# Fitting an antibody to a Bacillus DUF4937 protein

This site poses a problem of mixed chemistry. Helices rich in acidic and basic side chains lie beside strands that offer hydrophobic side chains and backbone hydrogen bonds, and a binder must cover both surfaces without burying unpaired charges.

The target is a DUF4937 domain-containing protein from Bacillus, possibly just one domain of it: MLIKKIVCETDVANAEVFAQAQSRWGALSRVNGFVKQAGGWRKNADGLFIAEIISVWENRQAYDHFMENEHDRIYEENEQKAAILSIEVMLYEEDEPFIHGLLHHPDIRYEPDWTVVRT

The starting binder is an antibody Fv: VH: QVQLQQSGPRLVRPSQTLSLTCAISGDSISSFDFAWSWIRQSPSRGLEWLGRTIVFPNQINDYAVSVKSRITVNPDTSRNQFTLQLNSVTPEDTALYYCARSFHHSENNNSIHFSYWGQGTLVTVSS VL: QSALTQPASVSGSPGQSITISCTGTSSNIGSNNQVNWYQQHPDKAPKVLLYEVNLRGSGVSSRFSGSKSGNTASLTISGLQAEDQADYHCSSASGNGFAVFGGGTKLTVL

This is the structural model for those sequences.
Amino acid sequence: MLIKKIVCETDVANAEVFAQAQSRWGALSRVNGFVKQAGGWRKNADGLFIAEIISVWENRQAYDHFMENEHDRIYEENEQKAAILSIEVMLYEEDEPFIHGLLHHPDIRYEPDWTVVRT
Amino acid sequence: QVQLQQSGPRLVRPSQTLSLTCAISGDSISSFDFAWSWIRQSPSRGLEWLGRTIVFPNQINDYAVSVKSRITVNPDTSRNQFTLQLNSVTPEDTALYYCARSFHHSENNNSIHFSYWGQGTLVTVSS
Amino acid sequence: QSALTQPASVSGSPGQSITISCTGTSSNIGSNNQVNWYQQHPDKAPKVLLYEVNLRGSGVSSRFSGSKSGNTASLTISGLQAEDQADYHCSSASGNGFAVFGGGTKLTVL
């Protein structure tokens, strides 16, 4: 399966704006090849709030098709970009038995409203 | 749907600056997943990548060595567009110019393929 | 003058399979899997067919397939059709990570 991991630095003043924007990804549940998305918060040594989001896709082609053709209907969430100090995006493959651990990391305080599951 | 619409003059005199604009609809120039490029095509050299801009979170511009001393790519986030400026043009700069979008991920798996292209602008450099 | 070498032209008959080669160096095709193929019809912008050697672009028929061995990439078109008559461009990442292109191949369907 294809994993997209997003790590965003936010400041305290912008964490609520980020969280509200991140809660609006519900339309992913109907995208072909989407599996699941979840995310939450950790805090770094400098006191910055770090948002970590994991998105799971059946394969690379499903993800690429979504990004090229369907991402834009969800892209209207410009408020999220205003809250971002820095962003890292990683793509990698992972076997199904290990997906649970990626979505249940002990250092992350998960936001239930950020969870999207395919229908 | 994402569309890239080009505009600009089609005739430029030698030693002047070639300037083209690419307007983006259906996407944002400040998307953190994409890079925005200029590519040209001529019968003698085929397709040639010229440069790109990545806007968000920090602007990064990359240019081909062959044009690095003469090229500037400028994003305009308020108009959702980006421009090509090519200084001191010669007849060798006569080409069909395209803007294009590619993936950009900050850490790895930066696919460099161009899935969306503008319609093309034939620019002639002549006296 | 192109960074990647393609044959200037190839031809085939409807229903045949043809292969277009793209030869680079150990610093581009030989060192990474950023190998892409574009189809270009007259007066049209290029359209991505294949990327990362063998991944098909959106809406691209399974008749188009890609491979690479050493410094040479190949595009294979099976079940050749009249609408496949076009120019075909290969691309790779250079040593500095940016796109370089082949000179293009004109495919004629006889």

Residues are numbered sequentially along each chain, not by an antibody convention. Nothing here is measured in a laboratory: every structure and outcome is a computed prediction.

## The heavy-chain loops across helices and strands

What follows from heavy-chain S31->K in CDR-H1 and F103->L in CDR-H3?

Prediction: Computed binding goes up, and both changes enter the running best. Serine only grazes target K81, whereas lysine lies against target H71 and forms a salt bridge with D72. Leucine keeps the phenylalanine's contacts with target D64 and E68 but loses M67. The new charge pair is a plausible cause, though neither change is tested alone.

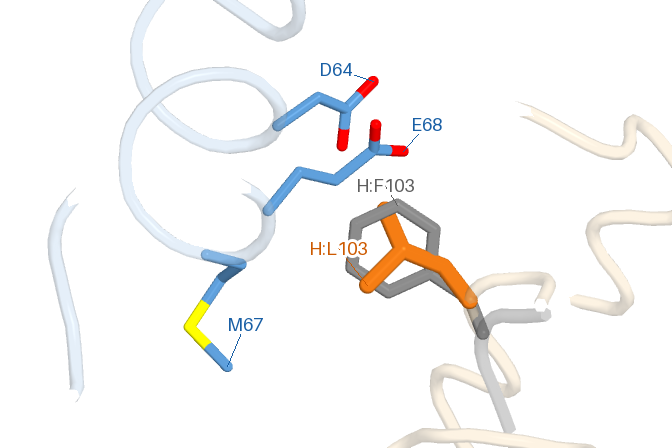
Heavy-chain F103->L beside target D64, M67 and E68, with the old side chain gray, the new one orange and target residues blue. Dashes in these pictures mark polar contacts in a single prediction; the text goes by what most predictions agree on, which may be fewer bonds.

How does the running best respond to heavy-chain H105->W, S106->L and S115->K, all in CDR-H3?

Prediction: The modelled interaction gets much weaker, and the mutant cannot be placed reliably. The original residues hydrogen-bond to target R60, the V89 backbone and E68, respectively. Larger replacements may crowd these polar contacts.

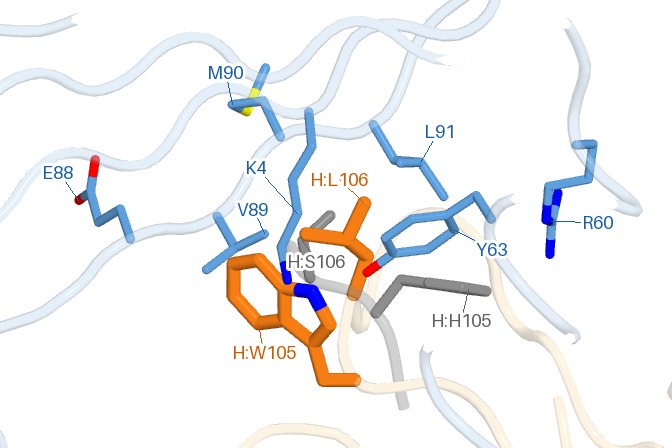
Heavy-chain H105->W and S106->L, overlaid on the earlier pose near target R60, Y63, V89 and L91.

What about heavy-chain F32->H with E107->M?

Prediction: Computed binding drops sharply, leaving the pose uncertain. In the running best, heavy-chain F32 nestles among target E77, K81, I84 and I87, while heavy-chain E107 only brushes target V89. Smaller, more polar histidine may suit those isoleucines poorly.

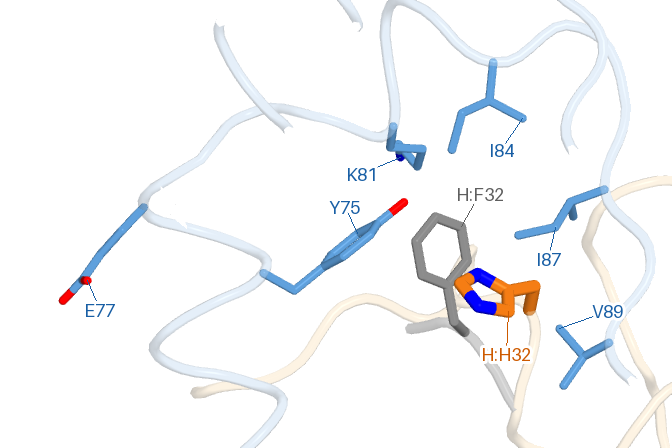
Heavy-chain F32->H among target E77, K81, I84 and I87.

What happens with heavy-chain F32->Y and, in CDR-H2, F56->Q?

Prediction: This mutant is expected to be a far weaker binder, with no dependable pose. Both phenylalanines rest against target K81, whose side chain is largely hydrocarbon. An added hydroxyl or an amide in place of a ring could disturb that packing.

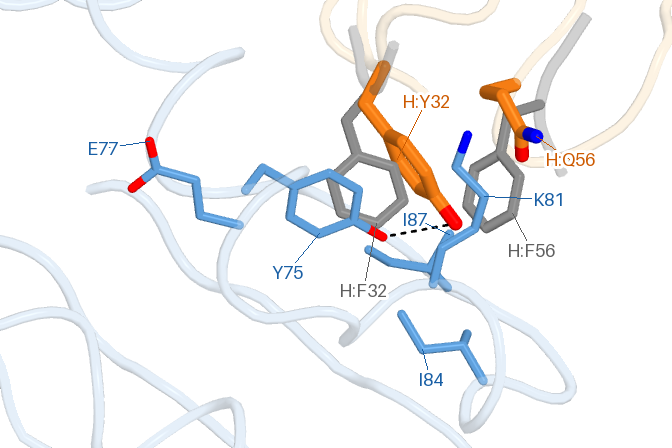
Heavy-chain F32->Y and F56->Q near target E77, K81, I84 and I87.

## Around target K4, M67 and the neighbouring helix surface

How does heavy-chain D33->E fare alongside light-chain S58->G and S94->D?

Prediction: Predicted binding is improved, and all three changes are carried forward. Glutamate retains aspartate's salt bridge to target K4 and its contact with M67. Next door, heavy-chain F32 shifts its packing from target E77 and K81 to V89. Light-chain G58 gives up a hydrogen bond to target H65, and light-chain position 94 makes no lasting contact either way. The longer acid may let CDR-H1 settle better, but its effect is not isolated.

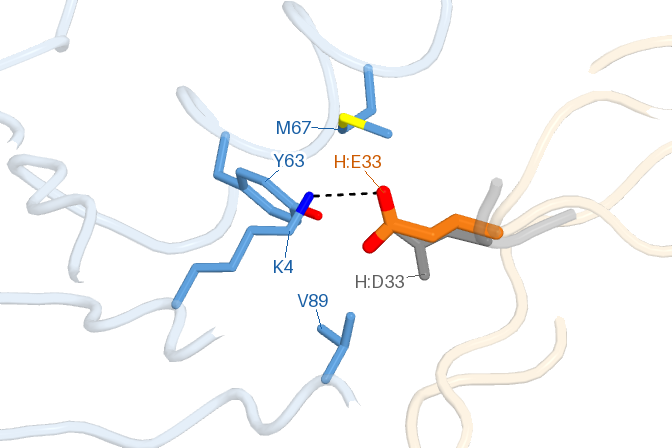
Heavy-chain D33->E with target K4, Y63, M67 and V89.

What is the effect of heavy-chain F32->P and R101->Y?

Prediction: Predicted affinity is much lower, and no reliable complex emerges. Heavy-chain F32 covers target I87 and V89, while heavy-chain R101 hydrogen-bonds to the backbone of target E68. Proline removes the aromatic ring and constrains the loop, and tyrosine may not reproduce arginine's bond.

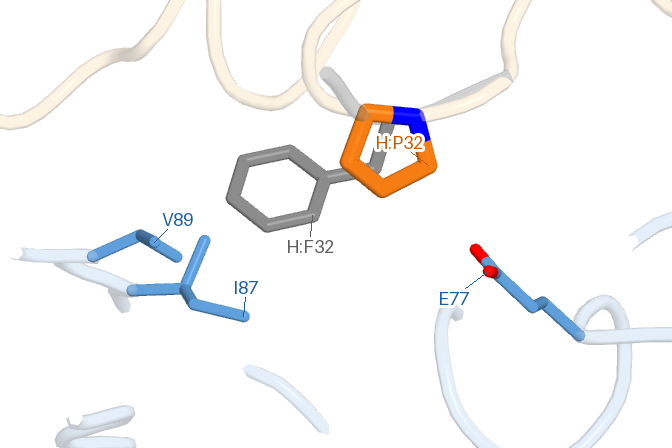
Heavy-chain F32->P, overlaid on the earlier pose beside target E77, I87 and V89.

Where do heavy-chain F34->H and Y116->F lead when joined by light-chain L55->I?

Prediction: Computed binding goes down steeply, without a settled pose. Heavy-chain F34 touches target M67, and heavy-chain Y116 hydrogen-bonds to target N69 and the E68 backbone. Light-chain L55 only skims target R60 and Q61. Added polarity beside methionine or the missing tyrosine hydroxyl could be responsible.

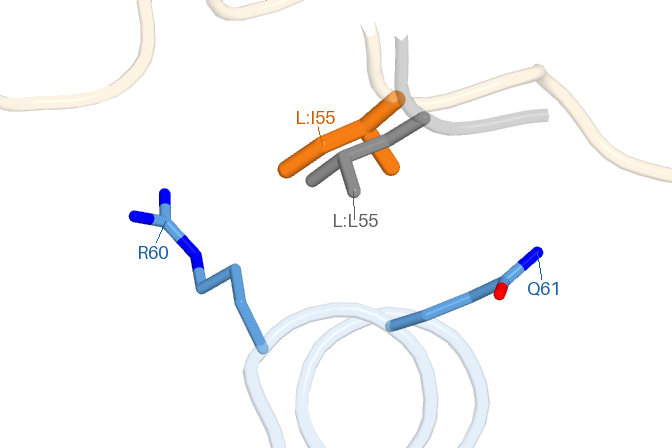
Light-chain L55->I beside target R60 and Q61.

What do the charges introduced by heavy-chain G26->D and light-chain L55->K do?

Prediction: Predicted binding is greatly reduced, and the mutant's placement is unclear. Heavy-chain G26 just reaches target D72, and light-chain L55 borders target R60. Each change could therefore bring like charges together.

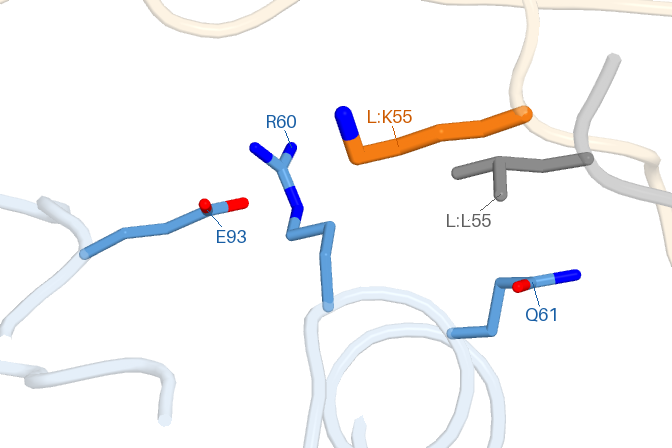
Light-chain L55->K with target R60, Q61 and E93.

## The strand edge and the loop supports

How do heavy-chain E33->L, E107->Y and S111->Y compare with the running best?

Prediction: The modelled interaction gets weaker. Leucine touches target M67 and V89 but forfeits the salt bridge to K4. Heavy-chain Y107 removes a like-charge pairing with target E88 and keeps the backbone bond to V89, though it loses M90. Heavy-chain Y111 turns a glancing contact with target R60 into packing and a hydrogen bond. These gains may not repay the lost salt bridge and heavy-chain S30's lost bonds to target K81.

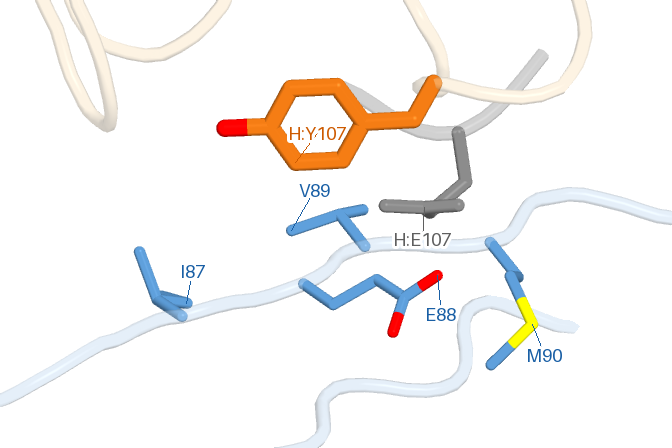
Heavy-chain E107->Y along target I87, E88, V89 and M90.

What comes of heavy-chain I29->V in CDR-H1 and I54->V in CDR-H2?

Prediction: Predicted affinity is higher, so both valines join the running best. Neither position contacts the target consistently, before or after. Elsewhere, CDR-H3 loses contacts with target V89 and M90, so the contacts do not explain the gain.

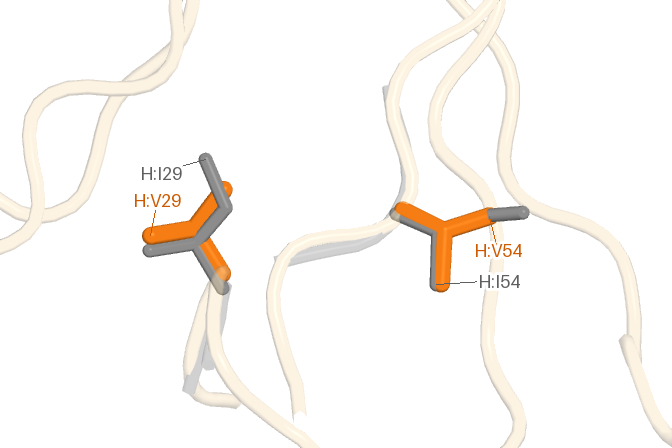
Heavy-chain I29->V and I54->V, with no target residue near enough to draw.

## The helix face at target D64 and E68

What results from light-chain Y51->S in the framework and R56->Y in CDR-L2?

Prediction: A much weaker binder is expected, with its pose unresolved. Light-chain Y51 both lies against and hydrogen-bonds to target D64, and serine is probably too short to do the same. Light-chain R56 bonds to target Q61 through its own backbone, so that change is harder to interpret.

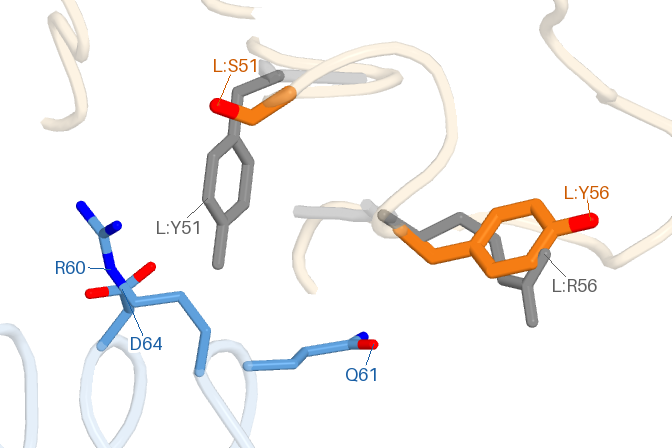
Light-chain Y51->S and R56->Y, overlaid on the earlier pose near target R60, Q61 and D64.

And if light-chain Y51->N accompanies heavy-chain S30->Y and F32->L?

Prediction: Computed binding falls a long way, and no trustworthy pose is found. The changes put at risk light-chain Y51's hold on target D64, heavy-chain S30's bonds to target K81, and heavy-chain F32's fit against target I87 and V89. Leucine is hydrophobic but lacks a flat ring, though any of the changes could contribute.

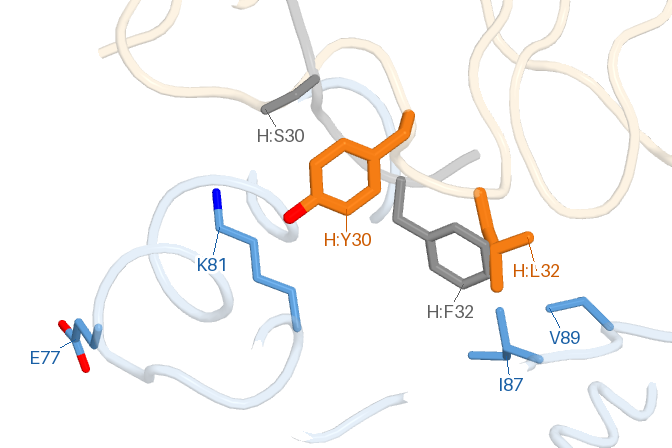
Heavy-chain F32->L and S30->Y with target E77, K81, I87 and V89.

How does a mutant with heavy-chain H104->Y, I112->T and H113->K behave?

Prediction: The modelled interaction gets stronger, making this the running best. Lysine replaces histidine's hydrogen bond to target E68 with a salt bridge, while the other changed positions form no stable target contact. Light-chain E52 loses its salt bridge to target R60. Lysine's dependable positive charge may explain the net gain, although its companions could act indirectly.

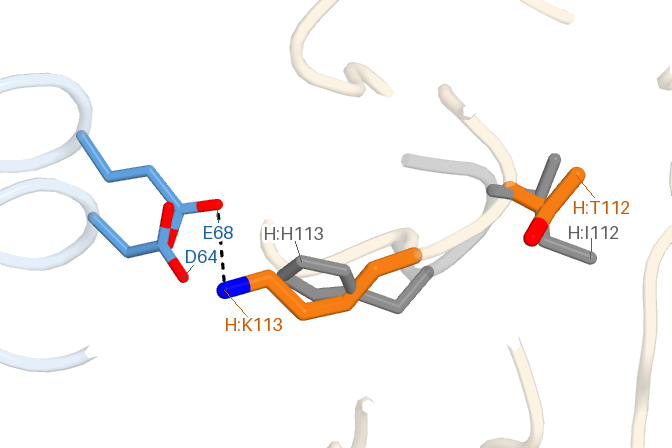
Heavy-chain H113->K and I112->T near target D64 and E68.

## The strands at target K4 and V89

What do heavy-chain E33->D, E107->P and N110->P produce?

Prediction: Predicted affinity is far lower. Aspartate still pairs with target K4 and touches M67, but heavy-chain F32 moves its packing from target I87 and V89 to E77 and K81. The prolines give up contact with target E88 and a faint one with R60, and may distort CDR-H3.

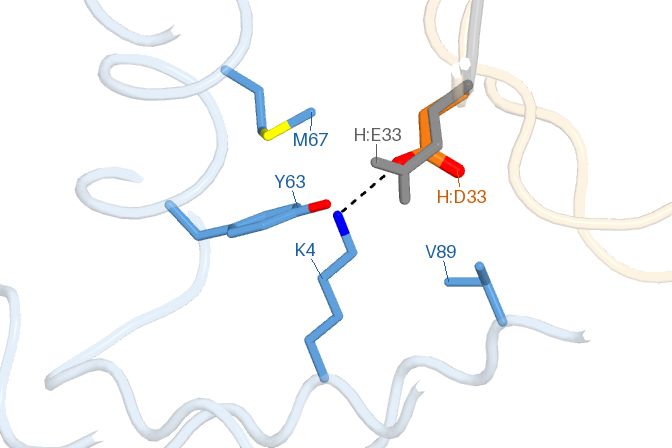
Heavy-chain E33->D beside target K4, Y63, M67 and V89.

What if heavy-chain E33->D comes with S106->H and Y116->D?

Prediction: Predicted binding is sharply reduced. Heavy-chain D33 keeps target K4 but loses M67, and heavy-chain H106 gains only a faint touch on target V89. Heavy-chain D116 loses tyrosine's bond to target N69, and heavy-chain S115 lets go of target E68, perhaps because the new acid is repelled. Heavy-chain F32 again leaves target V89, suggesting that the neighbouring acid's length helps position its ring.

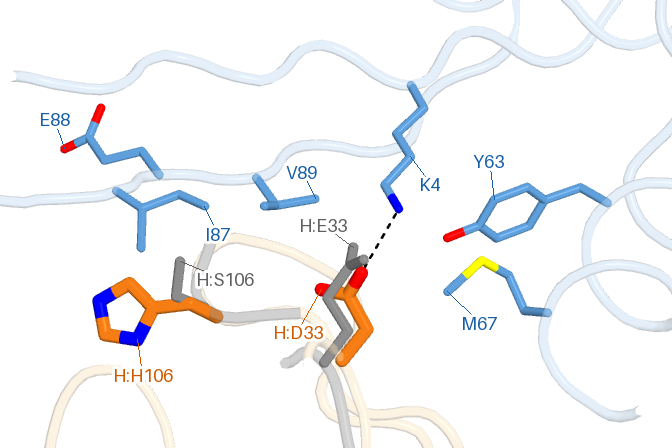
Heavy-chain E33->D and S106->H near target K4, M67, E88 and V89.

## The whole interface

The overall best carries heavy-chain I29->V, S31->K, D33->E, I54->V, F103->L, H104->Y, I112->T and H113->K, with light-chain S58->G and S94->D. It is expected to be a much stronger binder than the start, and its interface is modelled with confidence.

Its sequence is: VH: QVQLQQSGPRLVRPSQTLSLTCAISGDSVSKFEFAWSWIRQSPSRGLEWLGRTVVFPNQINDYAVSVKSRITVNPDTSRNQFTLQLNSVTPEDTALYYCARSLYHSENNNSTKFSYWGQGTLVTVSS VL: QSALTQPASVSGSPGQSITISCTGTSSNIGSNNQVNWYQQHPDKAPKVLLYEVNLRGGGVSSRFSGSKSGNTASLTISGLQAEDQADYHCSSADGNGFAVFGGGTKLTVL

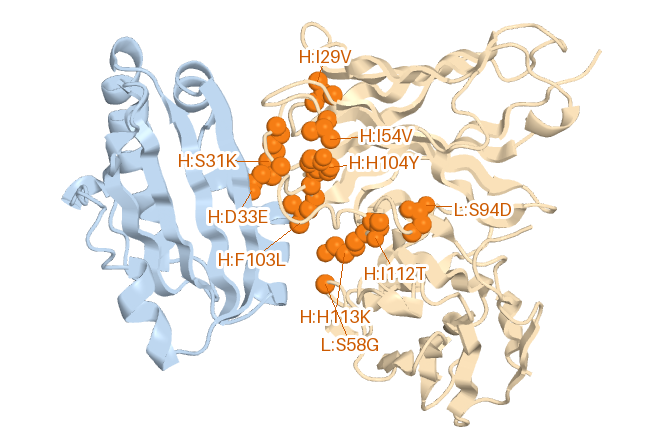
The final complex, with the target pale blue, the binder pale orange and side chains that differ from the start as orange spheres.

Because every mutant combines changes, the preferences at single positions are inferences. The predictions favor complementary charges on the heavy chain: lysines at 31 and 113 for target D72 and E68, and glutamate at 33 for target K4. They favor phenylalanines at heavy-chain 32, 34 and 56, covering target I87 and V89, M67, and K81 and I84, respectively. They also favor keeping hydrogen-bonding tyrosines at light-chain 51 and heavy-chain 116 for target D64 and N69, small serines at heavy-chain 30 and 115, and heavy-chain H105 and N108 beside target L91.

The predictions weigh against replacing heavy-chain F32, shortening or removing the acid at heavy-chain 33, and shrinking light-chain Y51. They also disfavor combinations that add bulk at heavy-chain 105 and 106, put prolines in the tip of CDR-H3, or set new like charges beside target D72 and R60.